# Nanobody mutations against a DUF3805 domain-containing protein

The binder covers a surface of β-strands, nearby loops and a helix, where acidic side chains lie beside hydrophobic ones. This surface belongs to the target, a DUF3805 domain-containing protein from Pseudomonadota.

Target sequence: MNIIETDFWCLMLPPEWSAEEEEGSVLITDQDGIGELAITTLVREPDGAPETSLLDIAQSESPEVSSWAAATFGDFLGVTGEFTEEGAVLQEWYLSHGVALLYCTYACDVEDAGMDMPAVEEILGTLVPGDALLVD

Starting nanobody: EVQLVESGGGLVQPGGSLTLSCAASGSLFLIMRMAWYRQAPGKKRELVAGISIRGGTEYMDSVKGRFTISRDNAKNSVYLQMNSLRAEDTAVYYCAAKGPGKYGREYWGQGTLVTVSS

All structures and outcomes here are computed predictions, untested by experiment. Numbering runs sequentially along each chain, without an antibody scheme. Mutations are always in the binder, and each mutant is compared with the template, the best design so far.

## G26S and Y107K

Q: G26 in CDR1 only grazes target E61, and Y107 in CDR3 makes no lasting contact. How do G26S and Y107K fare together?

A: Predicted affinity rises sharply, and this mutant becomes the template. S26 hydrogen-bonds to target E61, and K107 to that residue's backbone. Binder V2 takes over from E1 in backbone pairing with target S60. New donors probably suit this acidic helix, though neither mutation can be credited alone.

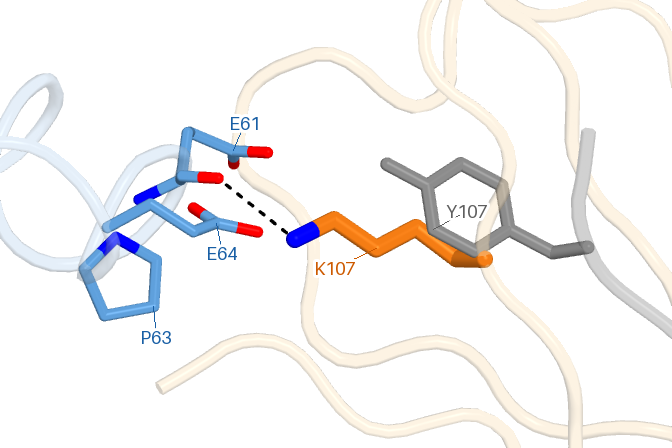
Y107K is shown near target E61, P63 and E64, with the old side chain gray, the new one orange and target residues blue. Dashes in these pictures mark polar contacts in a single prediction; only those that persist from model to model count as bonds in the text.

## S27F and L30W

Q: In CDR1, S27 touches target I57 and bonds through its backbone to target E61, while L30 rests against target L42. What follows from S27F and L30W?

A: The mutant ranks worse and is set aside. F27 adds contacts with target L42 and L101, but W30 finds no steady partner, and the backbone bonds from binder V2 and L28 to the helix disappear. These losses may outweigh the added packing.

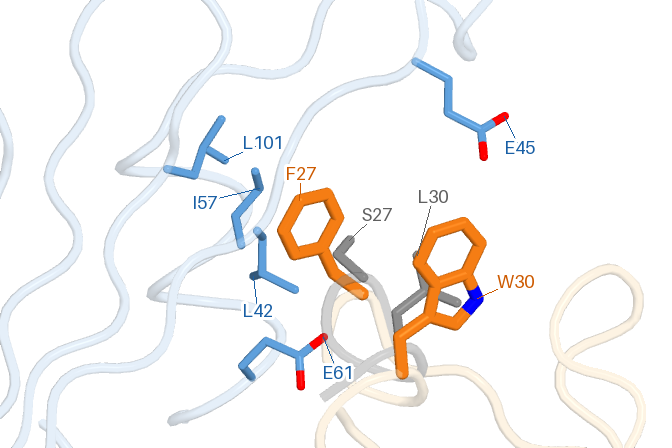
S27F and L30W are shown with target L42, I57, E61 and L101.

## R54Y and R105N

Q: R54 in CDR2 forms a salt bridge with target E21 and contacts target E23. R105 in CDR3 pairs with target E64 and E92 and also meets target E61, S62 and F83. What do R54Y and R105N do?

A: Computed binding goes down steeply, so both arginines stay. The mutant cannot be placed reliably on the target. Removing positive charges that face glutamates is a plausible cause, but their separate shares are unknown.

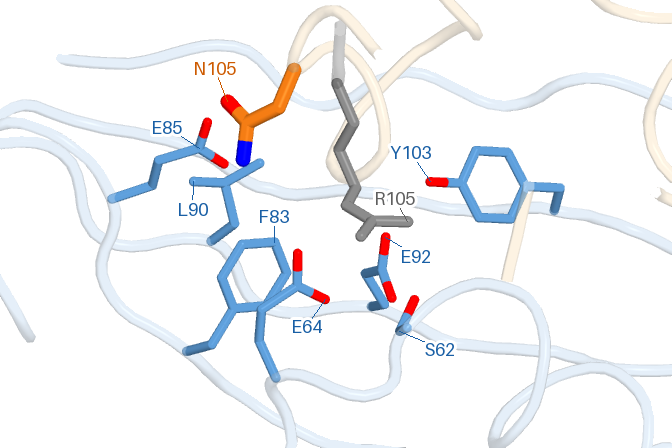
R105N is overlaid on the template's pose, near target S62, E64, F83 and E92.

## S52K

Q: S52 in CDR2 touches and hydrogen-bonds to target E23. How does S52K compare?

A: Predicted affinity is essentially unchanged, and the template keeps serine. K52 lies against target E23 without the hydrogen bond. Charge attraction may compensate, although no salt bridge appears.

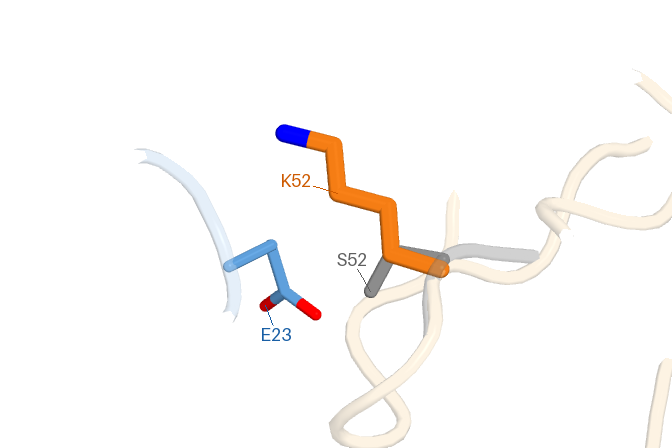
S52K is shown beside target E23.

## S27Y and G101M

Q: S27 contacts target I57 and E61, while G101 in CDR3 lightly brushes target L27 and E36. What happens with S27Y and G101M?

A: The mutant underperforms in silico by a wide margin and is dropped. Y27 spreads across target T52, I57, S60 and E61, and M101 reaches target L90 and T105. However, binder K102 and Y103 both lose hold of target E36. Methionine's bulk may displace CDR3, but the tyrosine could also contribute.

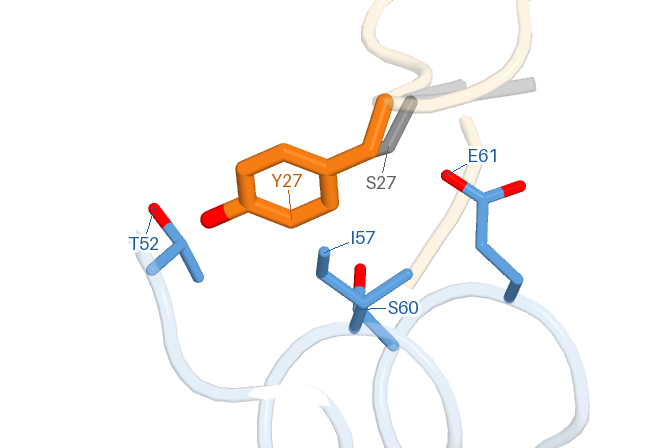
S27Y is shown with target T52, I57, S60 and E61.

## R105K

Q: R105 forms salt bridges with target E64 and E92, hydrogen-bonds to target E61 and S62, and leans on target F83. What is the effect of R105K?

A: The mutant ranks about level with the template, which keeps arginine. K105 retains most of these interactions but lacks the bridge to target E64. A long, positively charged side chain of either kind seems to serve.

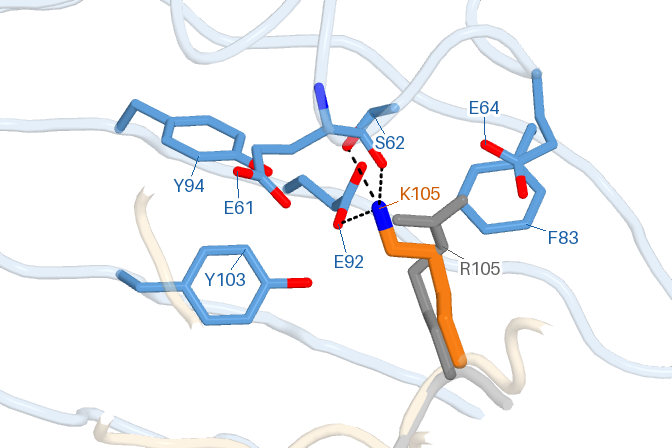
R105K is shown among target E61, S62, E64, F83 and E92.

## Y103F and R105K

Q: Binder Y103 in CDR3 nestles against target E36, A88, A107 and C108, and R105 pairs with target E64 and E92. How does Y103F fare alongside R105K?

A: Predicted affinity falls, and neither mutation is kept. K105 makes both salt bridges here, but F103 touches only target A107. Since R105K alone is neutral, the missing hydroxyl is the likely cause, perhaps because it helps seat the ring.

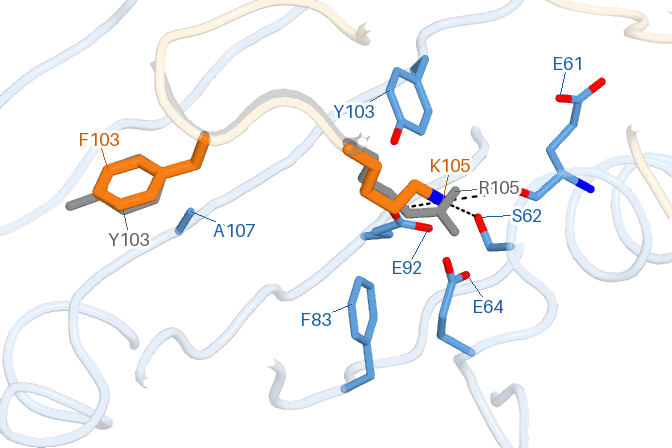
Y103F and R105K are shown with target E64, F83, E92 and A107.

## K107H

Q: K107 donates a hydrogen bond to the backbone of target E61. What does K107H change?

A: Computed binding goes down, so lysine stays. H107 has no stable contact, and binder V2 and L28 lose their backbone bonds to the helix. Histidine, shorter and mostly uncharged, is probably a poorer match for this acidic edge.

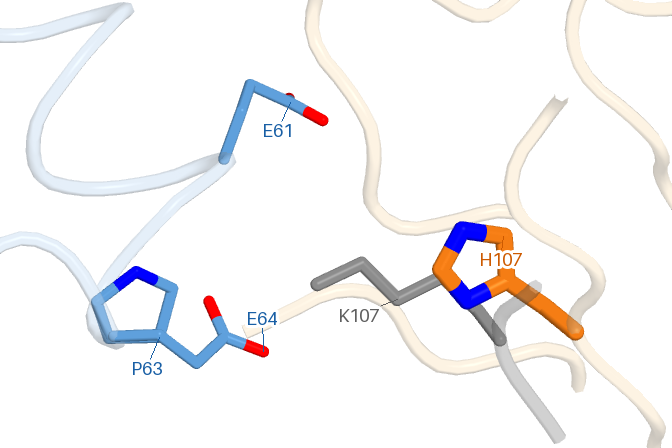
K107H is shown near target E61, P63 and E64.

## S26T

Q: S26 hydrogen-bonds to target E61. S26T keeps the hydroxyl and adds a methyl group. How does it rank?

A: It ranks worse, leaving the template unchanged. T26 still bonds to target E61, but the backbone bonds from binder V2 and L28 are lost. The branched side chain may nudge the neighboring backbone out of position.

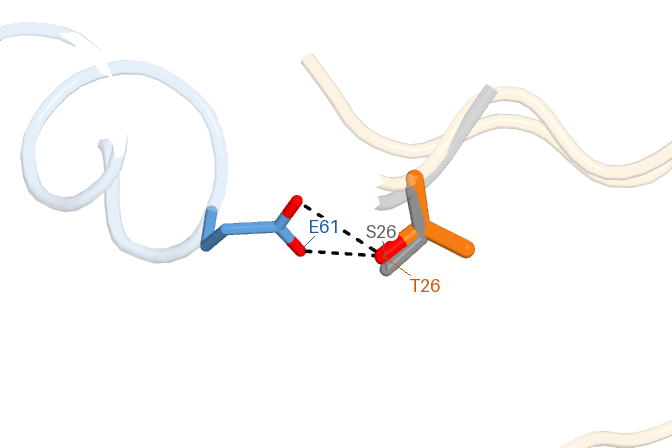
S26T is shown beside target E61.

## L28F

Q: L28 in CDR1 sits against target E61, Y94 and Y103, with a backbone bond to that glutamate. What comes of L28F?

A: The mutant underperforms in silico, and leucine remains. F28 additionally reaches target L42 and I57, yet binder S27 loses target I57 and binder V2 lets go of the helix. The larger ring appears to gain contacts at its neighbors' expense.

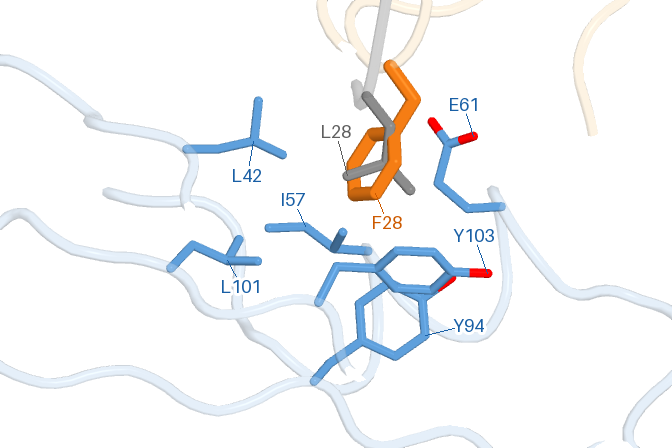
L28F is shown among target L42, I57, E61, Y94 and Y103.

## Y103L and K107N

Q: Binder Y103 contacts target E36, A88, A107 and C108, while K107 bonds to the backbone of target E61. What do Y103L and K107N yield?

A: Predicted affinity falls sharply, and the pair is discarded. No dependable binding geometry emerges, so the new contacts are unknown. Both side chains become shorter and may no longer reach their partners.

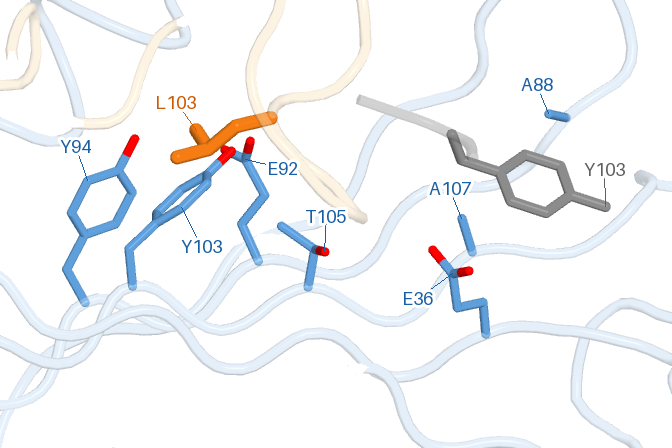
Y103L is overlaid on the template's pose, near target E36, A88 and A107.

## S27H

Q: S27 touches target I57 and makes a backbone bond to target E61. How does S27H perform?

A: It outperforms the template in silico and replaces it. H27 keeps both contacts and adds target T52, although binder L28 loses its backbone bond. A compact polar ring may fit well beside the helix. The larger rings, F27 and Y27, come paired with other mutations, so their own effects remain uncertain.

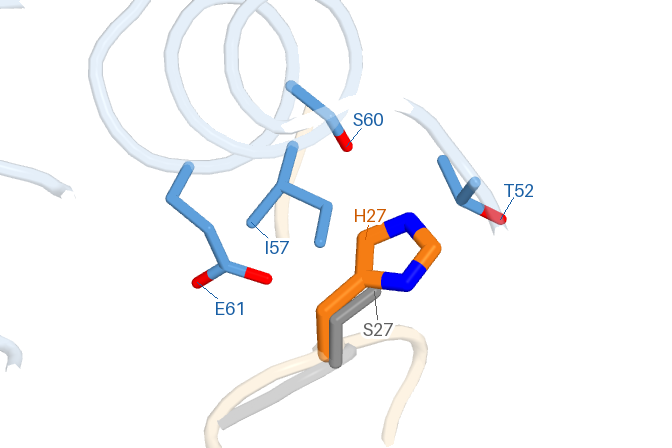
S27H is shown with target T52, I57, S60 and E61.

## S52K and Y103K

Q: S52 hydrogen-bonds to target E23, and binder Y103 lies against target E36, A88, A107 and C108. What results from S52K with Y103K?

A: Computed binding goes down, and the template stands. K52 touches target E23 without the bond. K103 gains a salt bridge to target D109 but otherwise meets only target A107. Because S52K is neutral on the earlier template, lost aromatic packing is the likelier cause.

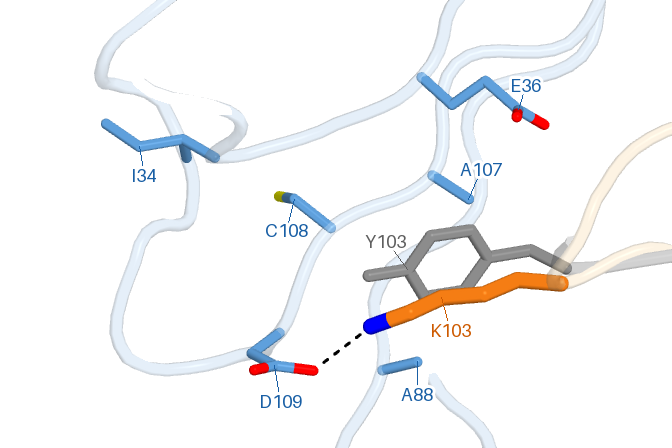
Y103K is shown with target E36, A88, A107, C108 and D109.

## H27R

Q: H27 rests on target T52 and I57, with its backbone bonded to target E61. Where does H27R rank?

A: It ranks far worse, so histidine is retained. R27 preserves the backbone bond but loses the packing. Despite the acidic surroundings, a long, flexible cation apparently cannot replace the ring's fit.

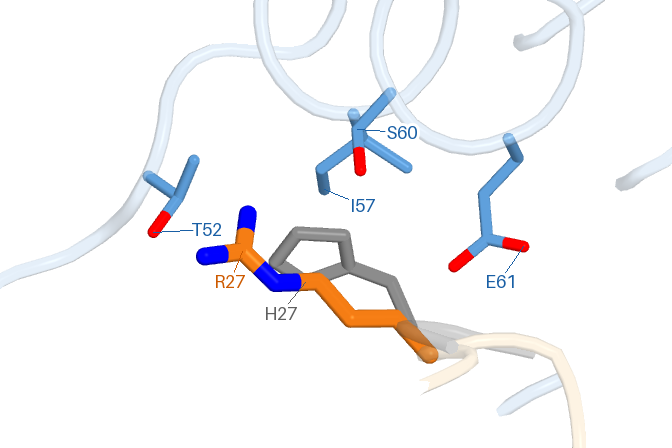
H27R is shown with target T52, I57, S60 and E61.

## I53P

Q: I53 in CDR2 lies against target E23. What is the effect of I53P?

A: Predicted affinity rises, and the mutation joins the template. P53 touches the same glutamate, so the contacts do not explain the gain. Proline may stiffen the loop in a suitable shape.

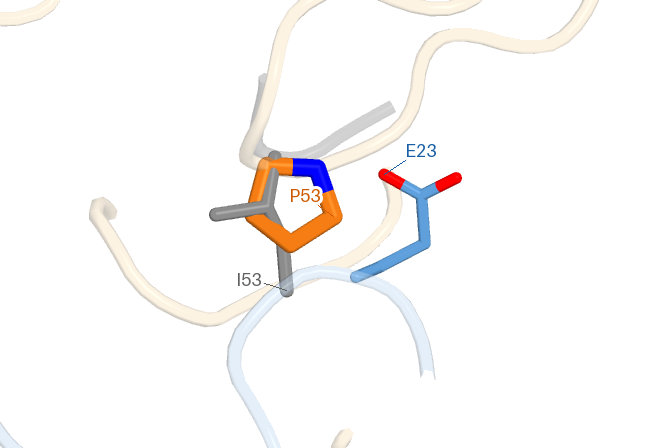
I53P is shown beside target E23.

## What the target wants from a binder

The best design overall carries G26S, S27H, I53P and Y107K. It ranks far better than the start, and its interface is modelled with confidence.

Final sequence: EVQLVESGGGLVQPGGSLTLSCAASSHLFLIMRMAWYRQAPGKKRELVAGISPRGGTEYMDSVKGRFTISRDNAKNSVYLQMNSLRAEDTAVYYCAAKGPGKYGREKWGQGTLVTVSS

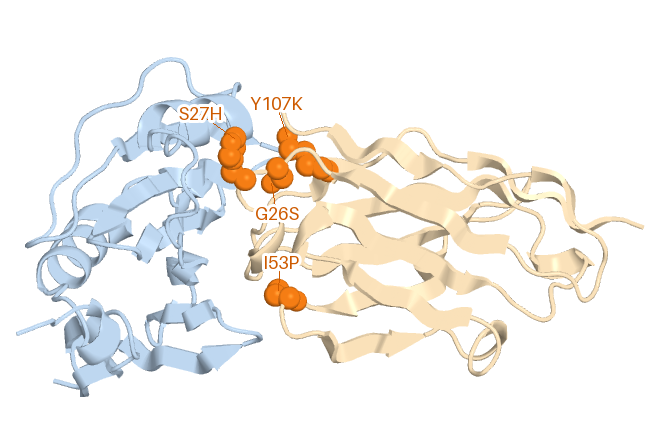
The final complex shows the target in pale blue and the binder in pale orange, with side chains that differ from the start as orange spheres.

Around target E61, the predictions favor a small hydrogen-bond donor, serine, at binder position 26, with histidine at 27 and leucine at 28. They also favor lysine's reach at 107, which pairs with target E64 in the final model.

Across the strands, they favor tyrosine at binder position 103 and a long cation, arginine or lysine, at 105. Beside target E23, proline is preferred at binder position 53, while 52 accepts serine or lysine. Binder R54 pairs with target E21, though it is never varied alone.

The predictions argue against branching at binder position 26, arginine at 27, an aromatic ring at 28, histidine at 107 and replacing the tyrosine at 103. Bulk at 30 or 101 is suspect, on the evidence of paired mutations only. Added contacts tend not to raise predicted affinity when they cost neighboring residues their packing and hydrogen bonds.